# A nanobody against a DUF1638 protein from Sporomusa

A tryptophan set in a helix, with phenylalanines close by, was the most distinctive residue of this site on a DUF1638 domain-containing protein from Sporomusa. The binder was a nanobody of 121 residues.

Target sequence: MKVCFLGCGIFQLELDKVIAEFEQEQLFDCEFSTVYLPLRVHVDLKKLQEKLIEALTAVQADKVILLFGEKCHPLFYEFLQGYELVRLQGANCWEIFLGELLPDGQARNPKTFYMTSSWLVRWREFFDPGWGVDDVAMRQAFAFYDTIVLVDTGVCDITDEAVLEFFEYAQVPIEIEAGDLTLFKNNMMAAVREALGAN

Starting nanobody: DVQLQESGGGSVQAGGSLTLSCTASGLDLGRYNTGWYRQAPGKERELIATINPRGDTIYKDSVQGRFIITRDNTGDNTKSTVTLQMNRLKPEDTAVYYCNTLNIRYAFSTWGQGTRVTVSS

The two are predicted to dock like this:
Amino acid sequence: MKVCFLGCGIFQLELDKVIAEFEQEQLFDCEFSTVYLPLRVHVDLKKLQEKLIEALTAVQADKVILLFGEKCHPLFYEFLQGYELVRLQGANCWEIFLGELLPDGQARNPKTFYMTSSWLVRWREFFDPGWGVDDVAMRQAFAFYDTIVLVDTGVCDITDEAVLEFFEYAQVPIEIEAGDLTLFKNNMMAAVREALGAN
Amino acid sequence: DVQLQESGGGSVQAGGSLTLSCTASGLDLGRYNTGWYRQAPGKERELIATINPRGDTIYKDSVQGRFIITRDNTGDNTKSTVTLQMNRLKPEDTAVYYCNTLNIRYAFSTWGQGTRVTVSS
């Protein structure tokens, strides 16, 4: 049986590590594949829909796990109707990594913008000025937030230079937190079990 | 499809006024940053006004004091409208006007098709 993860390229480093662990530990009796969409496709809703449908049409797998947050496109439910997909729990990519709630069960502050170390190294692909969105508009969007929490998932280096460069762009205080892949791996395991059990 | 729809474009004499509206299907404009951009023939698209979910606004200098961006959340969060009131129009304001919505939490942006504004001398 072939199980394909089809999703946003922001997950690539974390997911490749988790899949390698699945294979090393022999947790599942299936063959894994991945298809990652470019990050700049994510930021244009019309292009995201087009490229996702194109990729779903071309995928050669028995089961497909969709690796996007539920709200990464407002109409995912509508245009994905008719595709047999396993969906992840989480409204966006950081909820897939961190969970909707704080560890003590309290709601997260809506004025906190979460990002991962993978986000930090690739943020210009998300917020590319070449798409015609002005830096003034982007900075105003960031000004809604009181704090950026940068979660270090351990899959790539966080440098002071990268943090400073992003701070100069966003103009929001950045706090760095240590993180891990435990919740993300558990979410991927649950998605694989669902894909295999639906068989 | 997520669709932004601009309306209210047309022809007007210099010194006149027009009101542009931006509405959306598939998303609530009250939760996102919304901006008006314009593109005159042969020119780059330029940002002229923005409004964020808190209601804070920013204007380009060339329209400051003449253009007013507002958001109307008429009691139903699913039907927010973003409006650009354009006063004391000049021939230089002739352009196609585009609405853009931006959400950095979910990392997406989308554009309308544009509405043409012509200001005659």
């Amino acid at each position: 049986m072939k199980v394909c993860f089809l999703g946003c390229g922001i997950f690539q480093l974390e997911l490749d590590k988790v899949i390698a662990e699945f294979e090393q530990e022999q947790l599942f009796d299936c063959e894994f594949s991945t298809v990652y969409l470019p990050l700049r496709v994510h930021v244009d809703l019309k292009k995201l829909q087009e490229k996702l449908i194109e990729a779903l049409t071309a995928v050669q797998a028995d089961k497909v796990i969709l690796l996007f947050g539920e709200k990464c496109h407002p109409l995912f439910y509508e245009f994905l109707q008719g595709y047999e997909l396993v969906r992840l729990q989480g409204a966006n990519c950081w909820e897939i990594f961190l969970g909707e709630l704080l560890p003590d069960g309290q709601a997260r502050n809506p004025k906190t913008f979460y990002m991962t170390s993978s986000w930090l190294v690739r943020w210009r692909e998300f917020f590319d000025p070449g798409w015609g969105v002005d830096d003034v508009a982007m900075r105003q969007a960031f000004a809604f937030y009181d704090t950026i929490v940068l979660v270090d998932t351990g899959v790539c280096d966080i440098t002071d230079e990268a943090v400073l460069e992003f701070f100069e762009y966003a103009q929001v205080p950045i706090e760095i937190e240590a993180g891990d892949l435990t919740l993300f791996k558990n979410n991927m395991m649950a998605a694989v079990r669902e894909a295999l059990g639906a068989n | 499809d997520v669709q932004l729809q601009e309306s209210g474009g047309g022809s007007v004499q210099a010194g006149g006024s027009l009101t542009l509206s931006c509405t959306a299907s598939g998303l609530d404009l009250g939760r996102y940053n919304t901006g008006w951009y314009r593109q005159a023939p042969g020119k780059e698209r330029e940002l002229i006004a923005t409004i964020n979910p808190r209601g804070d606004t920013i204007y380009k200098d060339s329209v400051q004091g003449r253009f007013i961006i507002t958001r109307d959340n008429t009691g139903d969060n699913t039907k927010s409208t973003v409006t650009l009131q354009m006063n004391r129009l000049k021939p230089e304001d002739t352009a196609v006007y585009y609405c853009n919505t931006l959400n950095i939490r979910y990392a997406f942006s989308t554009w309308g098709q544009g509405t043409r504004v012509t200001v005659s001398s």

Both the structures and the outcomes described here were computed, with each design judged at its modelled interface, and nothing was measured. Numbering runs sequentially along each chain and follows no antibody scheme.

That tryptophan, the target's Trp119, lay against the nanobody's CDR3, while CDR2 rested on a target helix bearing Gln140 and Phe144. Each step was made on the best design so far, called the reference, and compared with it.

## CDR2 at Gln140

The first step was N52K, in CDR2, where the asparagine had packed against the target's Gln140. With this substitution, the nanobody was predicted to grip far more loosely than the starting design, which remained the reference. The variant could not be placed reliably, so its contacts were unknown. A long, charged lysine may have been hard to accommodate so near the helix.

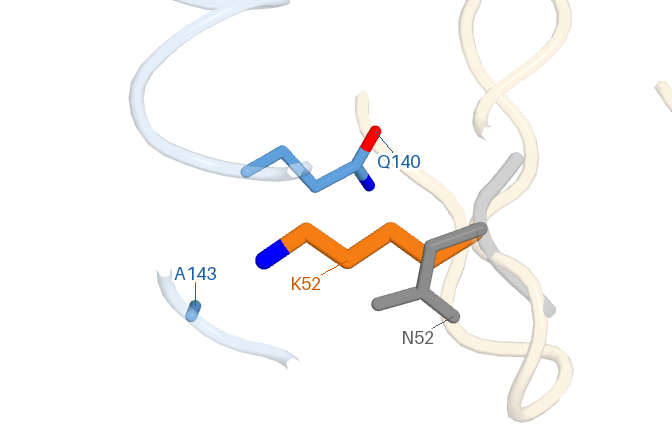
N52K laid onto the earlier design's pose, with the old side chain gray, the new one orange, and the target's Gln140 and Ala143 blue. Throughout, dashed lines are the polar contacts of just the one model drawn; the text counts only contacts that most of the models share.

## CDR3 from Met138 to Trp119

Next came N100Y and L102F together in CDR3. The binder's Asn100 had only grazed the target's Val133, and its Leu102 had rested on Met138. Carrying both, the nanobody was impaired in predicted binding, and the pair was dropped. The model settled on no trustworthy arrangement. The added aromatic rings may have crowded the interface, but neither could be blamed alone.

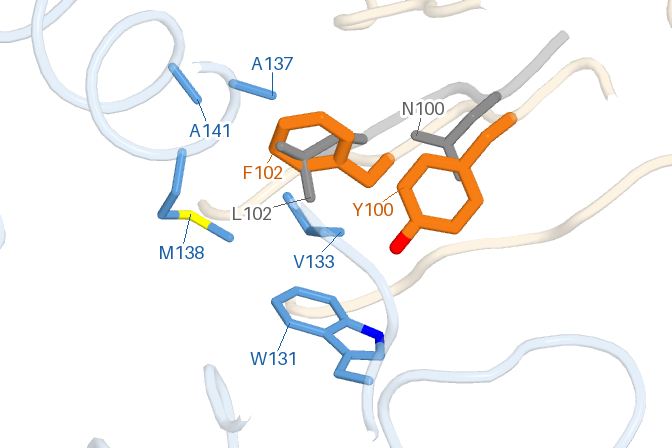
N100Y and L102F near the target's Trp131, Val133 and Met138.

R105E and A107L followed, also in CDR3. The arginine had hydrogen-bonded to the target's Tyr145 and the backbone of Pro110. The alanine had touched Trp119 and Phe126 while its backbone bonded to His42. The prediction was an improvement, and this design became the reference.

The new Leu107 kept the alanine's contacts and reached the target's Phe127 too. Glu105 only brushed Asn92 and Tyr145 on the target, and the binder's Asn33 lost a hydrogen bond to Gln140. Better filling of the aromatic patch was a plausible explanation, although the paired substitutions left the credit unassigned.

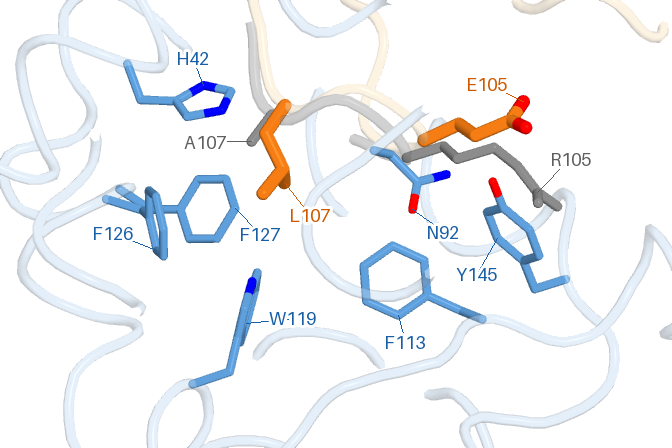
R105E and A107L with the target's His42, Trp119, Phe126, Phe127 and Tyr145.

## CDR1 and CDR2 along the helix

N33Q lengthened a CDR1 side chain that had packed on the target's Ala141. It seemed not to matter for predicted binding and was not kept. The glutamine touched Ala137, Gln140 and Ala141 and hydrogen-bonded to Gln140. Those gains may have been offset by the cost of ordering a more flexible side chain.

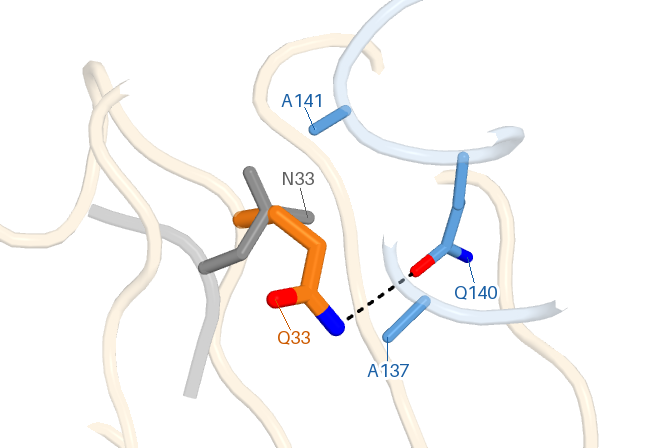
N33Q beside the target's Ala137, Gln140 and Ala141.

R54L replaced a CDR2 arginine that had lain on the target's Phe144 and bonded to its backbone, close to the like charge of Lys111. The modelled grip was about as tight as before, so the arginine stayed. Leucine retained only the Phe144 packing. Losing a hydrogen bond and relieving a repulsion may have roughly cancelled.

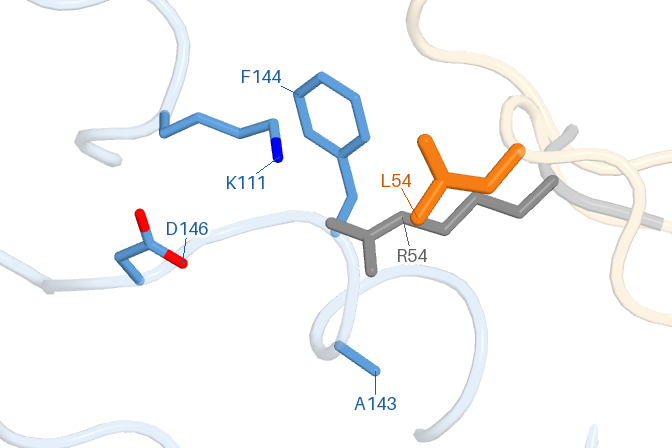
R54L with the target's Lys111, Phe144 and Asp146.

## CDR3 around Cys72 and the aromatic patch

F108Y added a hydroxyl to a CDR3 ring that had sat against the target's Leu45 and Pro74. With it, the nanobody was improved in computed binding and became the new reference. The tyrosine held those contacts and extended to Cys72. No new hydrogen bond appeared, so the extra reach was the likeliest contribution.

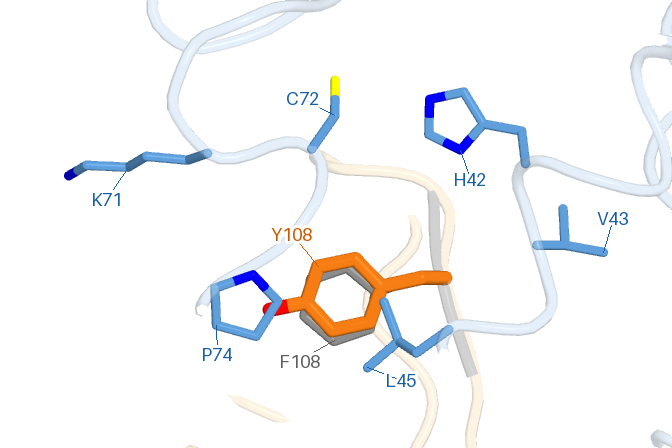
F108Y among the target's Leu45, Cys72 and Pro74.

Y106T removed a nearby CDR3 ring, which had packed on the target's Lys71, Ala91 and Asn92. A large impairment was predicted, and the substitution was discarded. Threonine touched only the target's Cys72, and its neighbours shifted. The binder's Leu107 lost its backbone bond to His42, and Tyr108 left Pro74 for His42 and Leu48. The ring had probably both covered the target surface and helped position the loop.

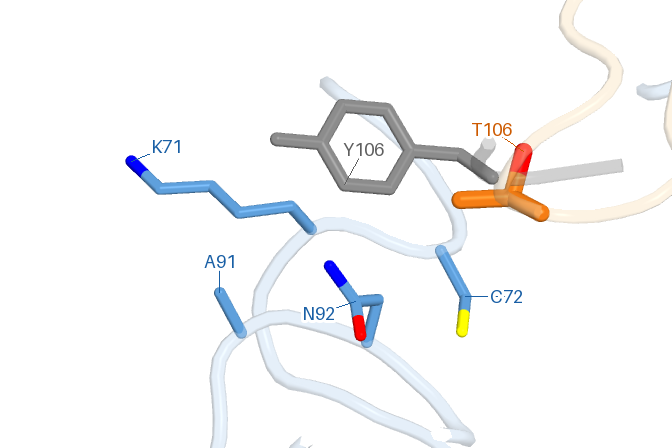
Y106T with the target's Lys71, Cys72, Ala91 and Asn92.

Y106G took the same side chain away from the target's Lys71, Ala91 and Asn92 altogether. This seemed to hurt predicted binding, though less severely, and the tyrosine stayed. Glycine scarcely met His42 and Cys72, and the binder's Tyr108 lost its Cys72 contact. The missing ring could explain both results. Threonine's branching may have disturbed the loop further, since with glycine the backbone bond to His42 survived.

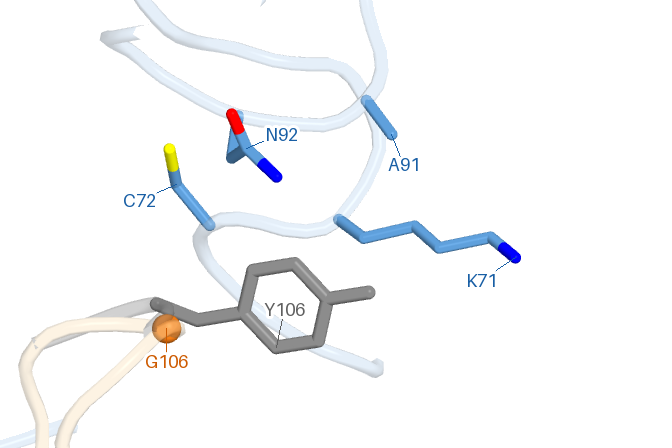
Y106G near the target's Lys71, Ala91 and Asn92.

The next step combined R54G with the reversion Y108F. In this reference, the binder's Arg54 had a salt bridge to the target's Asp146, besides its Phe144 contacts and its proximity to Lys111. The binder's Tyr108 lay on Leu45, Cys72 and Pro74. The variant was expected to hold about as tightly as the reference and was not adopted.

Glycine hardly touched the target's Phe144, and phenylalanine gave up Cys72, while the binder's Leu102 and Ile104 found new contacts. The result fitted a tolerant position 54 but tempered the case for the hydroxyl at 108, whose loss might have been masked by the other changes.

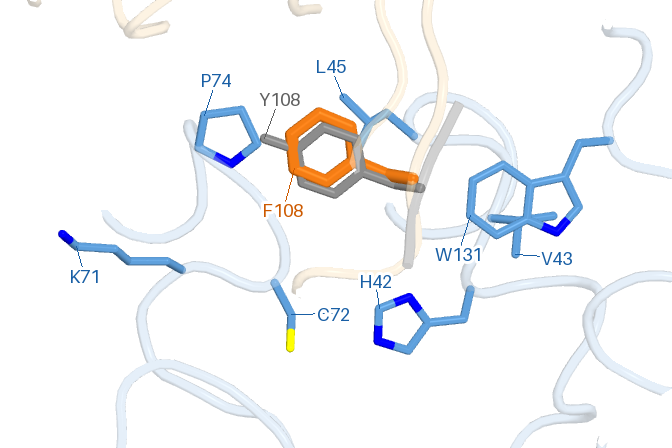
Y108F with the target's Leu45, Cys72 and Pro74.

L107N put a polar side chain where leucine had packed on the target's Val43, Trp119, Phe126 and Phe127. Predicted binding was impaired, and leucine was retained. Asparagine preserved the backbone bond to His42 and still touched Trp119 and Phe126, but it lost Val43 and Phe127. Because the two side chains are similar in size, the cost probably came from placing an amide against hydrophobic surface.

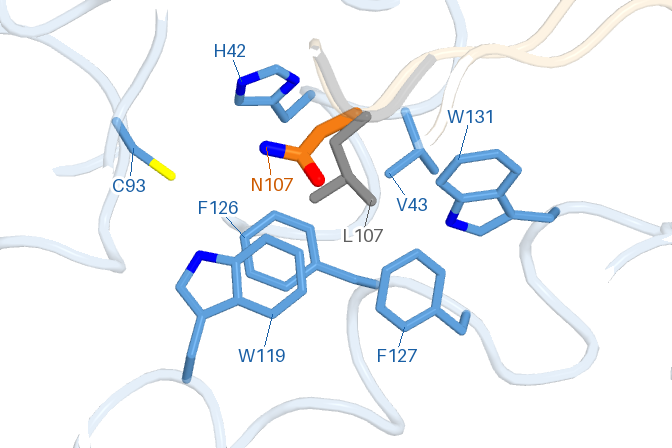
L107N facing the target's Val43, Trp119, Phe126 and Phe127.

P53E and Y106H were tried together. The CDR2 proline had rested on the target's Phe144, and the CDR3 tyrosine on Lys71, Ala91 and Asn92. The computed outcome was a probable wash, so neither was carried forward.

Histidine lost Ala91 but still packed on Lys71 and Asn92, and it hydrogen-bonded to the latter. Glutamate made little contact with Phe144, and the binder's Arg54 lost its packing there along with its salt bridge. A smaller flat ring apparently could serve at 106, although it was never tested alone.

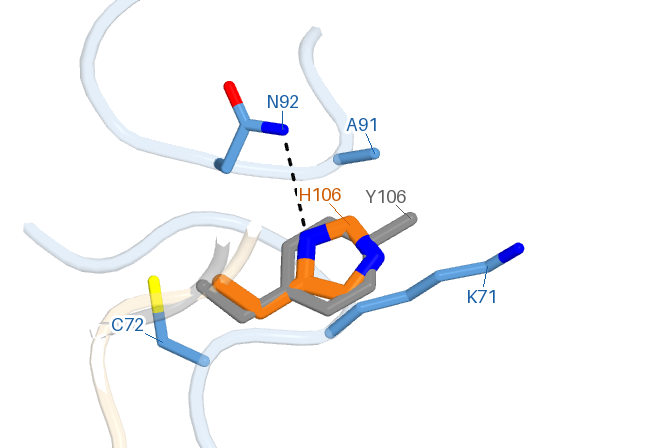
Y106H beside the target's Lys71, Ala91 and Asn92.

L107M revisited the leucine lying on the target's Val43, Trp119, Phe126 and Phe127. It appeared to make no difference to modelled binding, and the reference stood. Methionine kept Trp119, Phe126 and the His42 backbone bond, trading Val43 and Phe127 for Trp131. Taken with the asparagine result, this suggested that hydrophobic bulk mattered more here than exact shape.

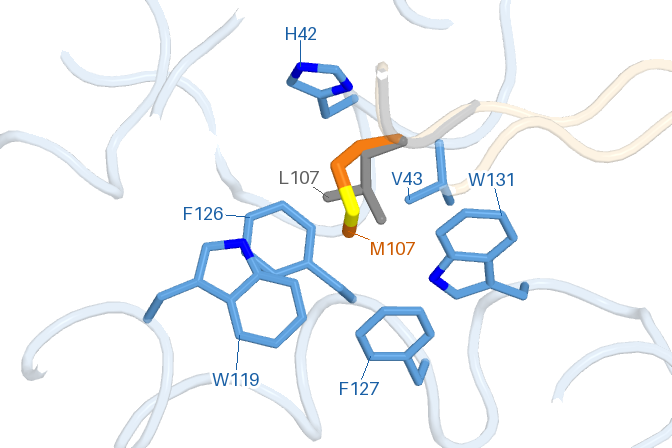
L107M with the target's Trp119, Phe126, Phe127 and Trp131.

## CDR3 beside Trp131 and Val133

L102K introduced a charge where the binder's leucine now packed on the target's Trp131, Met138 and Ala141. The predicted grip was looser, and the lysine was not kept. It touched only Met138, and the framework's Tyr37 lost its packing and hydrogen bond to the target's Asp134. A charged group with no partner probably suited this nonpolar surface poorly.

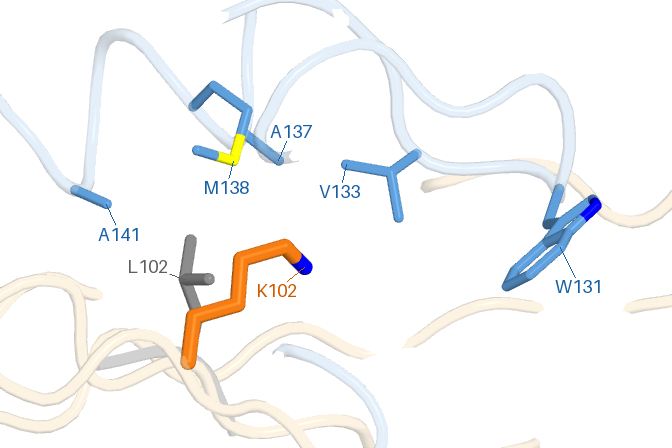
L102K near the target's Trp131, Met138 and Ala141.

L102V shortened that same leucine on the target's Trp131, Met138 and Ala141. Carrying valine, the nanobody was improved in predicted binding and took over as the reference. The valine packed on Val133 and Met138, and the binder's Glu105 gained a backbone hydrogen bond to Asn92. That bond had also appeared with lysine, so it could not explain the gain alone. A compact hydrophobic residue may have seated the loop better, consistent with the earlier outcome for the phenylalanine-containing pair.

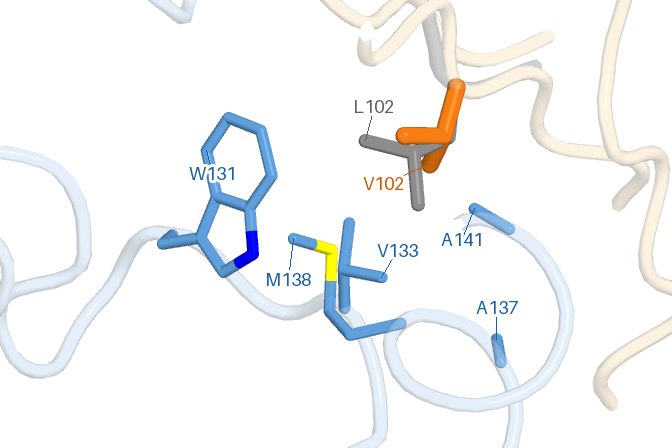
L102V with the target's Trp131, Val133 and Met138.

S109V altered a CDR3 serine that had touched the target's Trp131 and formed backbone-to-backbone hydrogen bonds with Val43 and Leu45. The models indicated an impairment, so serine stayed. Valine kept the Val43 bond but lost the one to Leu45. It also packed on the target's Val133, which the binder's Val102 and Trp111 no longer touched. The added bulk probably pushed the backbone out of position.

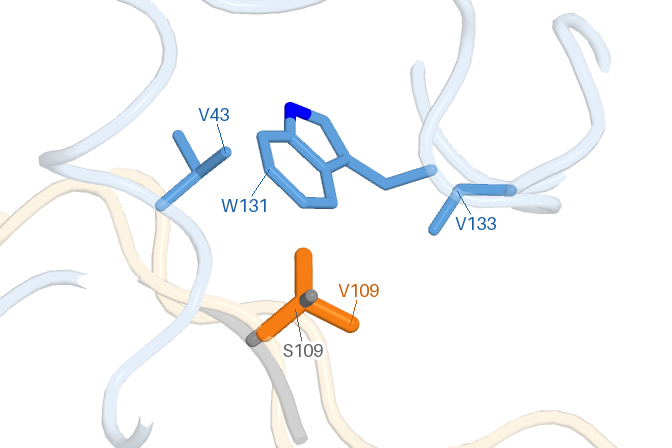
S109V among the target's Val43, Trp131 and Val133.

S109Y placed a much larger residue at that serine, beside the target's Trp131 and the backbone of Val43 and Leu45. This too seemed to hurt predicted binding and was set aside. Tyrosine packed on Val43, Asp44, Trp131 and Val133, yet the Leu45 bond was again lost, as was the contact between the binder's Val102 and Val133. Extra packing apparently could not repay those losses.

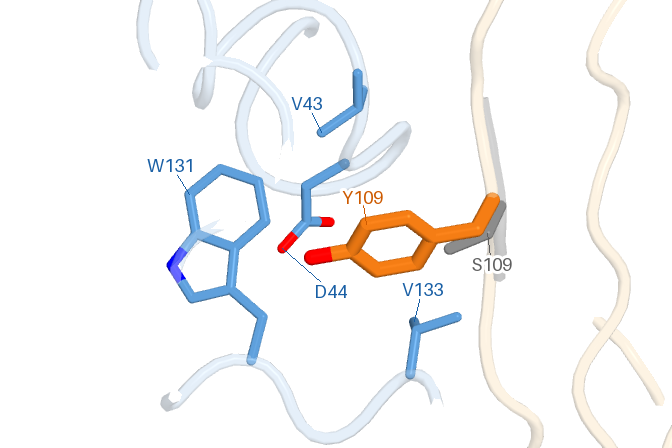
Y109 from the S109Y substitution, with the target's Val43, Asp44, Trp131 and Val133.

## CDR2 and the backbone of the helix

N52P replaced the CDR2 asparagine, which in this reference both packed on the target's Gln140 and hydrogen-bonded to its backbone. The nanobody was predicted to hold more loosely, and the reference was unchanged. Proline kept the packing but could not donate the bond. The binder's Arg54 and Asn33 also lost their bonds to the backbone of Phe144 and Ala137, respectively. Together with the lysine result, this suggested a need for a short hydrogen-bond donor.

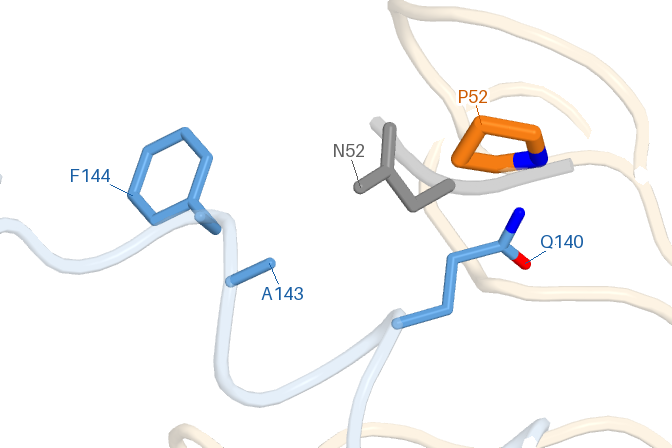
N52P with the target's Gln140, Ala143 and Phe144.

## What the target wants from a binder

The best design carried L102V, R105E, A107L and F108Y, all in CDR3. Its predicted binding was far better than that of the starting nanobody, and its interface was modelled with confidence.

Final nanobody: DVQLQESGGGSVQAGGSLTLSCTASGLDLGRYNTGWYRQAPGKERELIATINPRGDTIYKDSVQGRFIITRDNTGDNTKSTVTLQMNRLKPEDTAVYYCNTVNIEYLYSTWGQGTRVTVSS

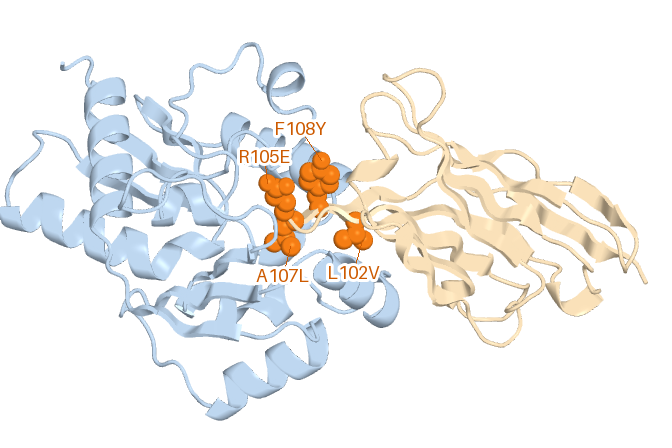
The whole final complex, with the target pale blue, the binder pale orange, and side chains that differ from the start as orange spheres.

The predictions favored an interface carried largely by the binder's CDR3. They preferred a compact hydrophobic residue at 102 against the target's Val133 and Met138, a flat ring at 106 over Lys71 and Asn92, and leucine or methionine at 107 against Trp119 and Phe126. At 108, tyrosine had a tentative edge over phenylalanine on the target's Leu45 and Pro74. Position 109 did best as a small serine, with its backbone paired to the target's Val43 and Leu45. The binder's Ile104 packed extensively but was never varied, and Glu105 was never tested alone.

Outside CDR3, the predictions favored keeping the binder's Asn52 against the target's Gln140, while positions 33 and 54 tolerated the changes tried. They argued against lysine or proline at 52, a charge at 102, loss of the ring at 106, a polar side chain at 107 and added bulk at 109, and against placing aromatic rings at 100 and 102 together.